# Fitting a minibinder to U-scoloptoxin(01)-Cw1a

The binder covers a surface of short strands and flanking loops on U-scoloptoxin(01)-Cw1a, from the centipede Cormocephalus westwoodi. Every structure and binding effect described here comes from computation, and none is measured.

Target sequence: EDEKPPNLTRVPSGLSFSCDGKKPGYYADQQMECQVYHVCTPDNEHAVLLCGPGTIFNQKHLVCDFPSNYACADAAKDADDANAHAFEVKVSPTPVP

Starting minibinder, 80 residues: GEDELLGYASNLFLFGLLYRAERGYPLFGATARQLEKLERAFERYARERPDEIRALFAAARDDPAVLDPVIEELRRALDQ

Predicted structure:
């Protein structure tokens, strides 16, 4: 395999990540070297998604980024700050038109 | 190359999710499966429309609302 474990035309089975006990947000999967990231929604949905080939999920900035710009090992410690406002409304919602 | 285009697609999808959540239009009404399909639809869009995905990325950095019609177009295609 290449430097990224690019079984990533599909999400592999058996990933250990769970949204249980986590705040809604975006979480890199470090087992997959951050090529997979997880979305935990406020409605308790769990989406498993892939960054494009040659990129990894930069947990600090919540983007898919080149591996030279982010160390996947930092993802666990960056997650809380990055997700602090991920699904929060910053102002009152605009009324539905 | 294709890797560049798929990078634009991945980031536009993420940026669209963050933007809509911030505006109080949460993802909700979209199941996990629908979100996964939408991301793949962005990848397809990028492959079919490489100049458009680049222009969309540049525009969305300044005004994320430009993503809304694209997201709705792609979401409708998935529902049908």
């Amino acid at each position: 395999e290449d430097e990224k474990p690019p079984n990533l035309t599909r999400v592999p089975s058996g990933l250990s990540f769970s949204c249980d006990g986590k705040k809604p947000g975006y979480y890199a999967d470090q087992q997959m070297e951050c090529q997979v990231y997880h979305v935990c929604t406020p409605d308790n949905e769990h989406a498993v998604l892939l960054c494009g080939p040659g990129t990894i999920f930069n947990q600090k900035h919540l983007v898919c980024d080149f591996p030279s710009n982010y160390a996947c090992a930092d993802a666990a410690k960056d997650a809380d700050d990055a997700n602090a406002h991920a699904f929060e409304v910053k102002v009152s919602p605009t009324p539905v038109p | 190359g294709e890797d560049e285009l798929l990078g634009y697609a991945s980031n536009l999808f993420l940026f669209g999710l963050l933007y809509r959540a911030e505006r109080g239009y949460p993802l909700f009404g979209a199941t996990a499966r629908q979100l996964e399909k939408l991301e793949r639809a962005f990848e397809r869009y990028a492959r079919e429309r490489p100049d458009e995905i680049r222009a969309l990325f540049a525009a969305a950095r300044d005004d994320p609302a430009v993503l809304d019609p694209v997201i709705e177009e792609l979401r409708r295609a998935l529902d049908q």

The starting design, which has no reliable placement on the target, is the initial running best. Each mutant is made from the running best and compared with it, and all swaps are in the binder.

## 1. L27->V, F28->L

What happens when two neighbouring loop residues, neither with a defined partner, shrink?

Prediction: The mutant comes out behind. Its placement stays uncertain, so no contact explains why.

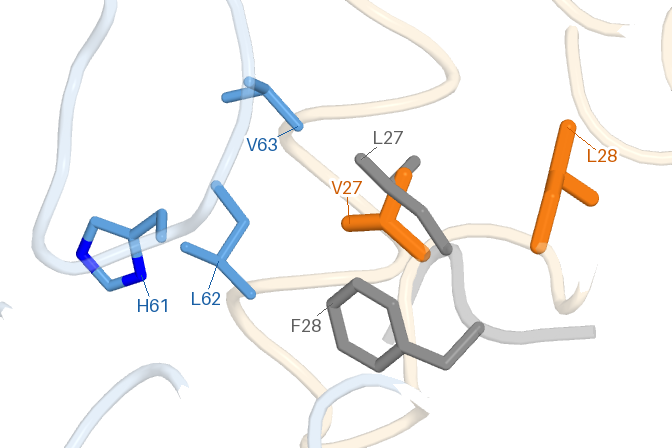
L27->V and F28->L by target H61, L62 and V63 (blue), with old side chains gray, new ones orange and the old binder overlaid on the new pose. Dashes in these pictures mark polar contacts in a single prediction; some don't hold up in repeat predictions, and the text doesn't count them.

## 2. S10->E, L14->I, R40->W

With no contacts to go on, what follows from an acid and a branched side chain in helix 1, plus tryptophan in helix 2?

Prediction: Predicted affinity decreases, and the binder remains unplaced.

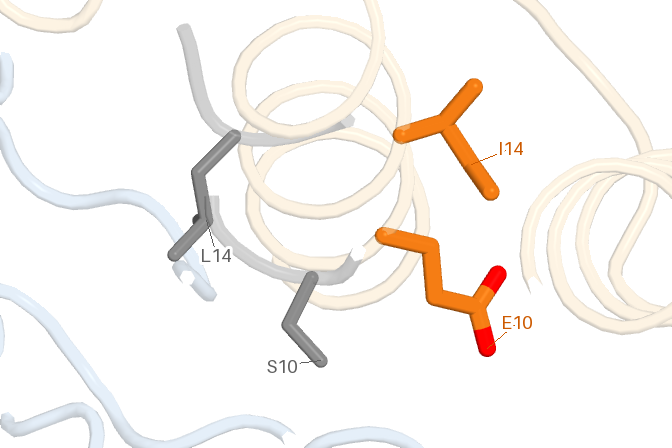
L14->I and S10->E, with the old binder overlaid on the new pose and no target residue in range.

## 3. L6->W, E22->V, R40->Y

How does the binder fare with two added aromatic residues and valine replacing an acid?

Prediction: These swaps are expected to reduce affinity. The extra hydrophobic surface yields no dependable pose.

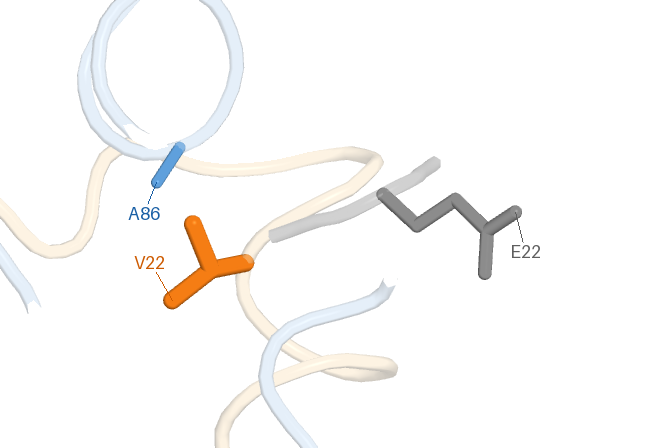
E22->V near target A86, with the old binder overlaid on the new pose.

## 4. L14->Y, E22->V

What if that valine is paired with a tyrosine midway along helix 1?

Prediction: The pair comes out behind, again without a trustworthy structure to interpret.

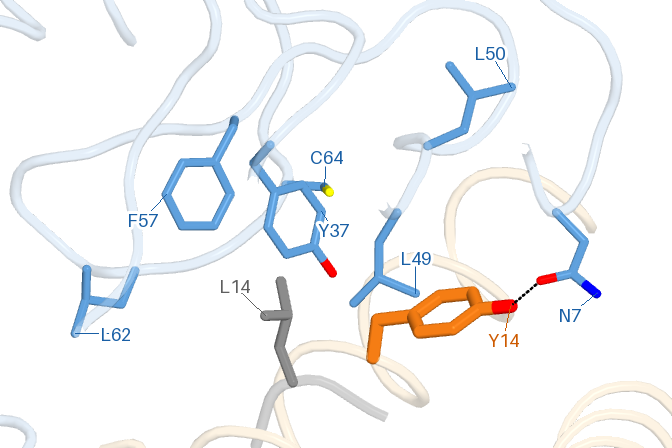
L14->Y with target Y37, L49, F57, L62 and C64.

## 5. G7->A, L18->K

Helix 1, still without defined contacts, trades glycine for alanine and leucine for lysine. Which way does this go?

Prediction: Predicted affinity increases greatly, and this becomes the running best. The binder now has a defined pose. K18 lies against target Y26 and L62 and hydrogen-bonds to the backbone of target H61 and L62, while A7 grazes target T55. Lysine may anchor the helix and alanine may stiffen it, but their contributions cannot be separated.

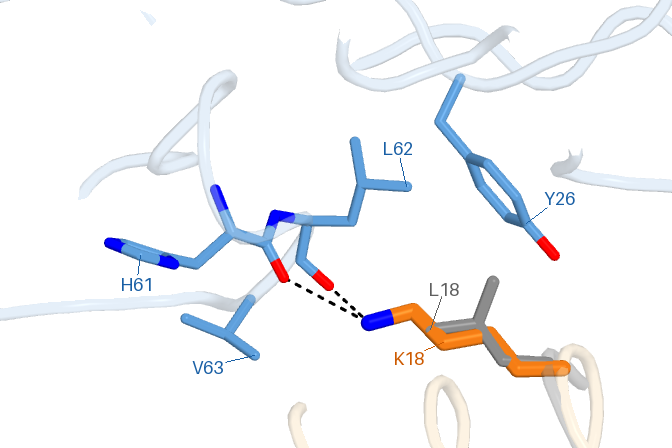
L18->K with target Y26, H61, L62 and V63.

## 6. E22->H, L27->W

Binder E22 shares a backbone hydrogen bond with target K90, and loop residue L27 rests on target T41 and F87. Do rings suit these places?

Prediction: The swaps are predicted to destabilize the complex. H22 touches target K90, S92 and P93, but W27 finds no lasting partner. The pose shifts and binder K18 lets go of target L62, which may add to the cost.

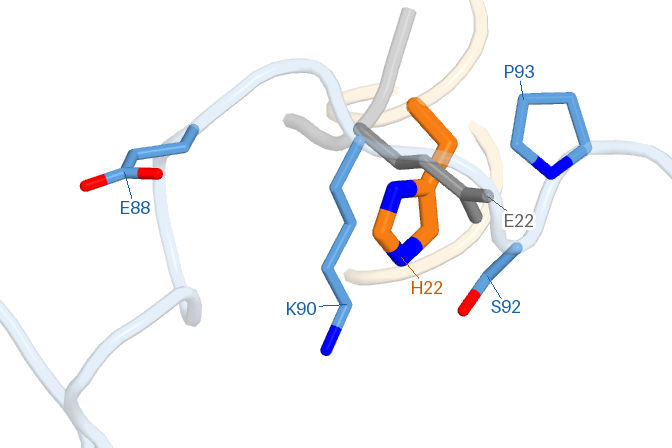
E22->H with target E88, K90, S92 and P93.

## 7. L14->W, R23->I

Binder L14 sits among target Y26, Y37, F57 and V63, while R23 meets target V91. What do tryptophan and isoleucine do here?

Prediction: Predicted affinity decreases sharply, and the defined pose is lost. Tryptophan may be too bulky for this site, though the swap at 23 could also contribute.

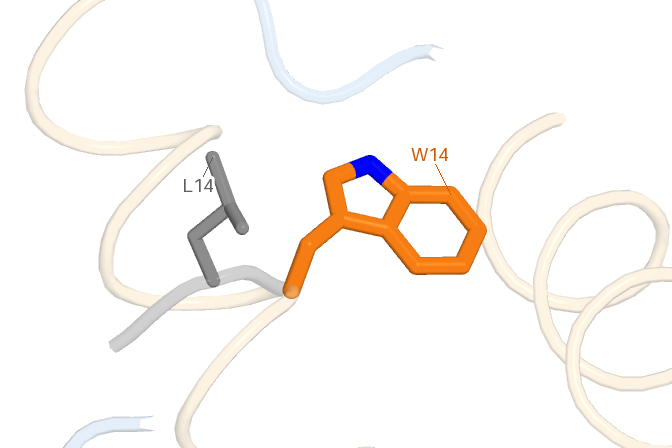
L14->W, with the old binder overlaid on the new pose and no target residue in range.

## 8. N11->I, E36->Q

Binder N11 hydrogen-bonds to the target backbone at C64, and E36, in helix 2, does so at target V48. How much do these side chains matter?

Prediction: Predicted affinity is essentially unchanged, and neither swap is kept. Q36 preserves its bond, while I11 rests against target C64 and F66, perhaps repaying a lost bond with nonpolar contact.

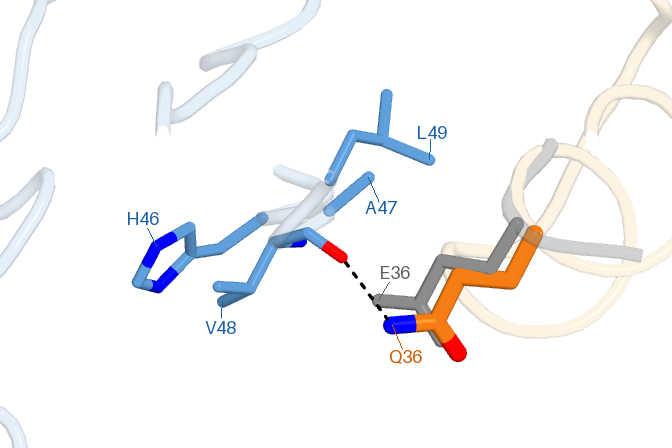
E36->Q with target H46, A47, V48 and L49.

## 9. L6->M, L14->V, G24->T

Binder L6 touches target P53, L14 occupies its aromatic site, and loop residue G24 brushes target V89 and P93. What does changing all three bring?

Prediction: The mutant comes out far behind and cannot be placed reliably. Valine's poor fit to helices or the loss of a flexible glycine could be responsible.

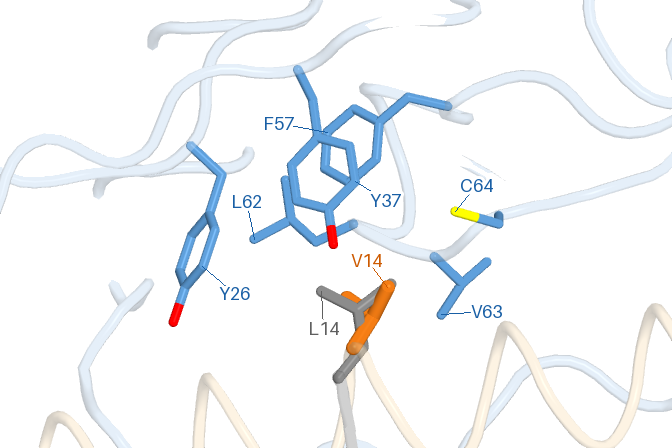
L14->V with target Y26, Y37, F57 and V63.

## 10. N11->Y, T31->N

Binder N11 bonds to target C64, and loop residue T31 only skims target E45. How do tyrosine and asparagine compare?

Prediction: They are expected to reduce affinity. Y11 meets target V63 instead of C64, and N31 stays marginal. The pose shifts, costing hydrogen bonds to target L62 and K90, possibly to make room for the ring.

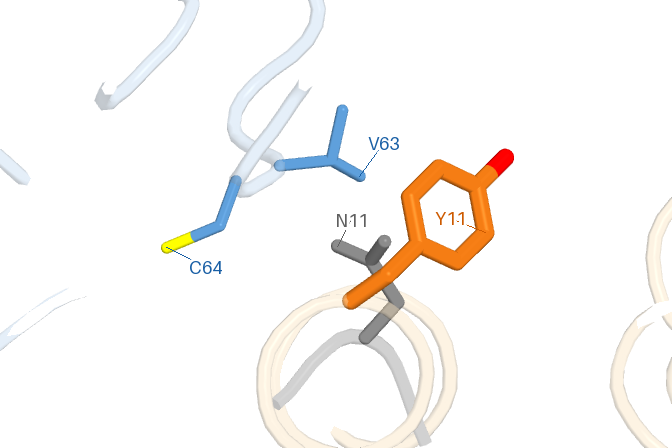
N11->Y with target V63 and C64.

## 11. D3->K, F13->W, K18->T

In helix 1, D3 grazes target P53, F13 leans on target L49, and K18 bonds to target H61 and L62. What is the net effect of replacing them?

Prediction: Predicted affinity decreases. K3 has no stable partner, and W13 hydrogen-bonds to target Y37. T18 still touches target Y26 and L62 but seems too short for lysine's backbone bonds.

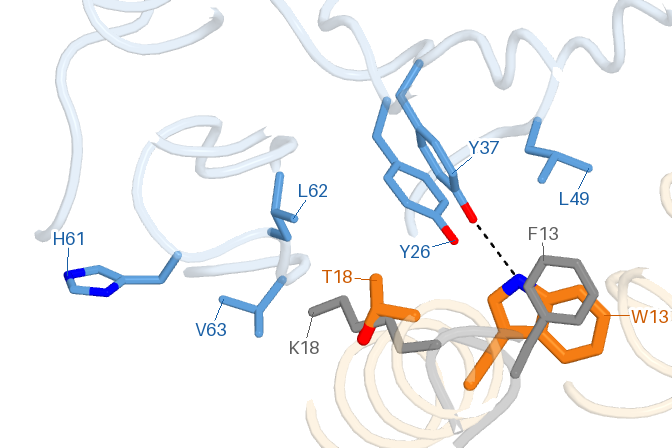
K18->T and F13->W with target Y26, Y37, L49, H61 and L62.

## 12. K18->R, E22->Y

Binder K18 holds the target backbone at H61 and L62, and E22 pairs with target K90. Can arginine and tyrosine take over?

Prediction: The mutant comes out behind. Y22 bonds to the backbone of target K90 and S92, but R18 lies on target Y26 and L62 without lysine's bonds. Positive charge alone may not suffice at 18, although that swap is not isolated.

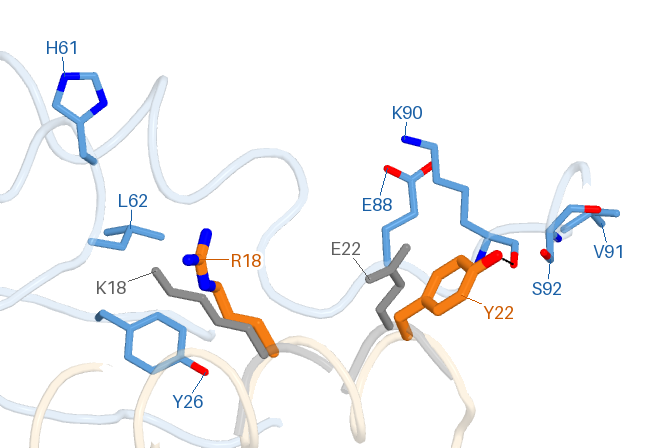
E22->Y and K18->R with target Y26, H61, L62, K90 and S92.

## 13. N11->I, L14->S, T31->S

Binder N11 bonds to target C64, L14 nestles among target aromatics, and T31 brushes target E45. What happens when 11 turns nonpolar and the others become serine?

Prediction: The swaps are predicted to stabilize the complex, and all three enter the running best. S14 takes over the backbone bond to target C64, while I11 covers target C64 and F66. Binder S10 gains a bond to target T55, though bonds to target L62 and K90 lapse. Since I11 also appears in the neutral mutant 8, the gain may come from 11 and 14 exchanging roles.

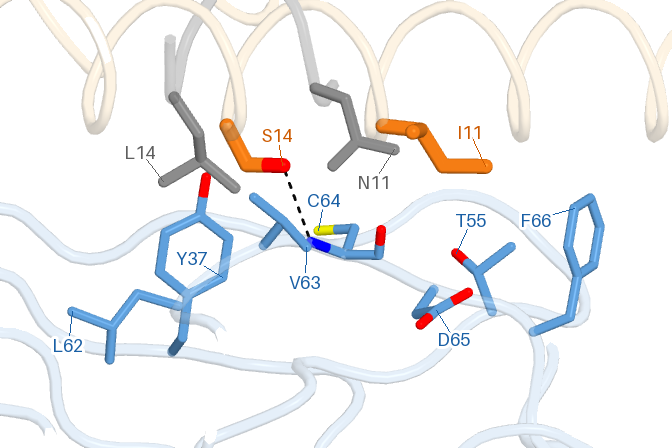
L14->S and N11->I with target T55, V63, C64 and F66.

## 14. D3->S, L6->W, E36->K

Binder D3 and L6 both meet target P53, and E36 lies along target A47 to L49. What comes of a smaller residue, a larger one and a reversed charge?

Prediction: The mutant comes out about level and is not carried forward. S3 loosens its contact, while W6 spreads over target T9, G52 and P53. K36 keeps the backbone bond to target V48, suggesting that charge matters little there.

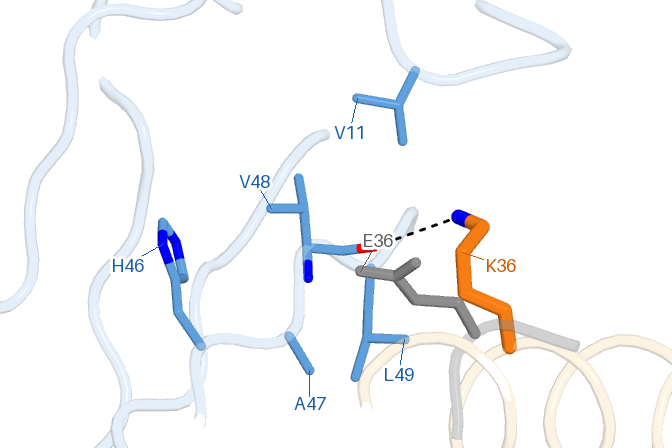
E36->K with target H46, A47, V48 and L49.

## 15. E39->Q, E43->F

In helix 2, E39 rests on target L49 and E43 scarcely reaches target L50. What does removing both charges do?

Prediction: It is expected to enhance affinity, and both swaps join the running best. Q39 contacts both leucines and hydrogen-bonds to the backbone of target L50, while F43 stays peripheral. An amide can donate a hydrogen bond where a carboxylate cannot, a plausible reason, though the swaps come together.

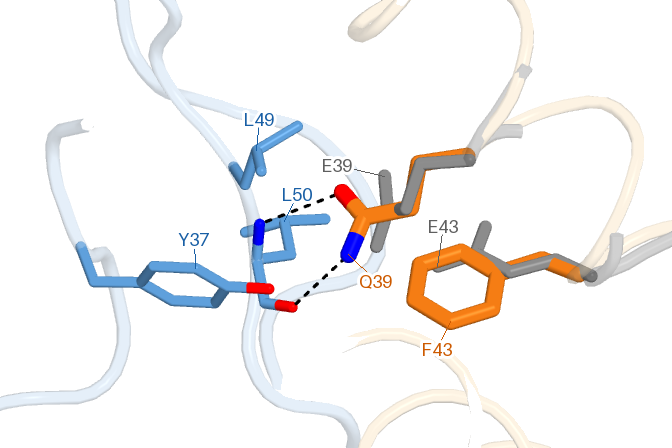
E39->Q and E43->F with target Y37, L49 and L50.

## 16. L35->I, Q39->R

Binder L35 and Q39 share target L49, and Q39 bonds to target L50. How does this strand receive isoleucine and arginine?

Prediction: The pair is predicted to destabilize the complex severely. I35 touches target A47 and L49, and R39 meets target L50 without the bond. That loss, along with isoleucine's branching close to the helix backbone, may explain the drop.

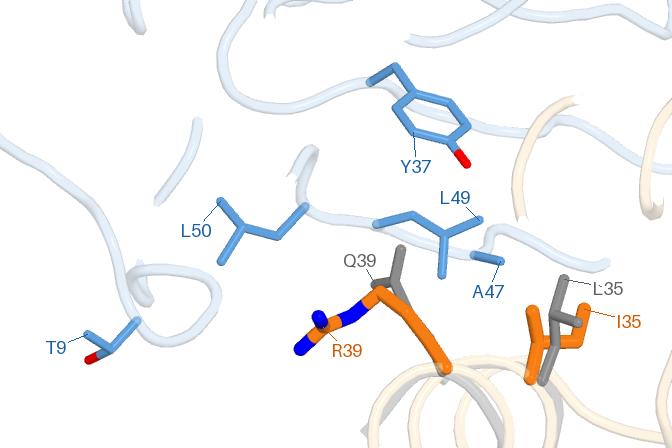
Q39->R and L35->I with target A47, L49 and L50.

## 17. S10->T, P26->I, Q39->F

Binder S10 bonds to target G52 and T55, loop residue P26 lies on target F87, and Q39 bonds to target L50. Where do more hydrophobic replacements lead?

Prediction: Predicted affinity decreases steeply. T10 keeps only the bond to target G52, I26 has no consistent contact, and F39 touches target L49 and L50 without bonding. Each loss may contribute.

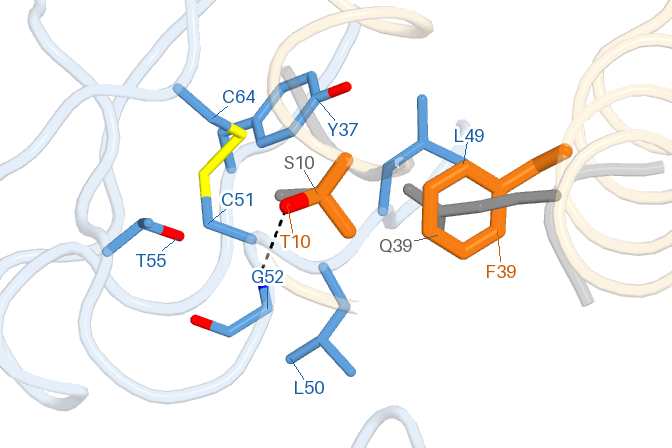
S10->T and Q39->F with target L49, L50, C51, G52 and T55.

## 18. F15->I, Q39->R

In helix 1, F15 covers target V63, and in helix 2, Q39 holds target L50. What if arginine is paired with isoleucine at 15?

Prediction: This mutant comes out behind. I15 hardly reaches target V63, and R39 contacts target L49 and L50 but again lacks the backbone bond. Every replacement of Q39 loses that bond, which suggests it matters.

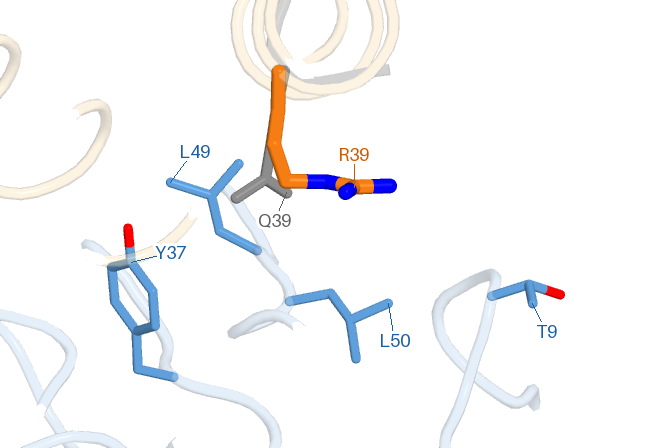
Q39->R with target T9, Y37, L49 and L50.

## 19. I11->E, F43->I

Binder I11 sits against target T55, C64 and F66, while F43 skims target L50. How do an acid and a smaller nonpolar residue fare?

Prediction: Predicted affinity probably decreases, so the running best stands. I43 reaches target L8. E11 still touches target C64 and F66 but lies near target D65, where like charges may repel.

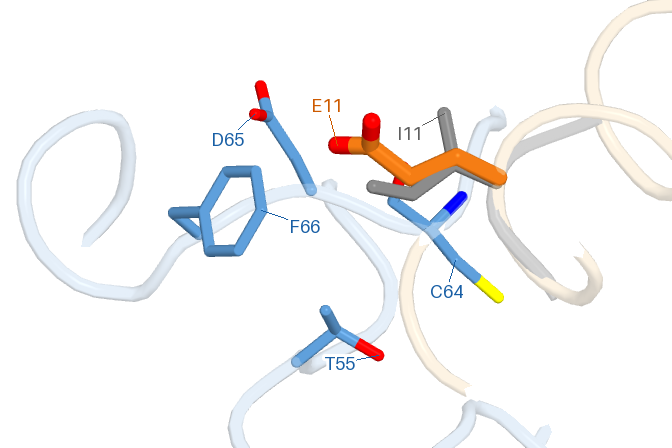
I11->E with target T55, C64, D65 and F66.

## What this target wants from a binder

The overall best is mutant 15, which carries G7->A, N11->I, L14->S, L18->K, T31->S, E39->Q and E43->F. It comes out far ahead of the start in the prediction, with moderate confidence in its interface.

Final sequence: GEDELLAYASILFSFGLKYRAERGYPLFGASARQLEKLQRAFFRYARERPDEIRALFAAARDDPAVLDPVIEELRRALDQ

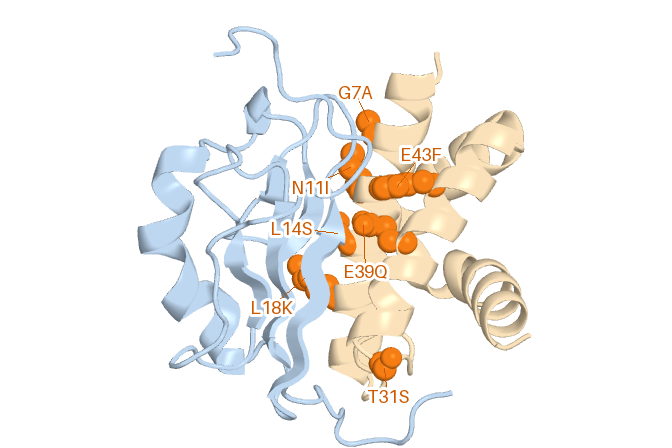
The final complex, with the target pale blue, the binder pale orange and side chains that differ from the start as orange spheres.

The predictions favor polar side chains that reach the target's exposed backbone. On helix 1, these are serine at 10 for target G52, serine at 14 for target C64, and lysine at 18 for target H61. On helix 2, glutamine at 39 bonds to target L50, while glutamate, glutamine or lysine at 36 can serve target V48.

Nonpolar contacts surround these bonds: binder L6 on target P53, I11 on target F66, F15 on target V63, and L35 on target L49. In the binder's loop, P26 and L27 meet target F87 and T41, and the backbones of binder E22 and A32 bond to target K90 and E45.

The predictions disfavor mutants with bulky or beta-branched residues at 14, threonine or arginine at 18, tryptophan at 27, arginine or phenylalanine at 39, and tyrosine or probably an acid at 11. Because the swaps come in groups, each preference is an inference, but together they favor keeping hydrogen bonds to the target backbone over adding bulk.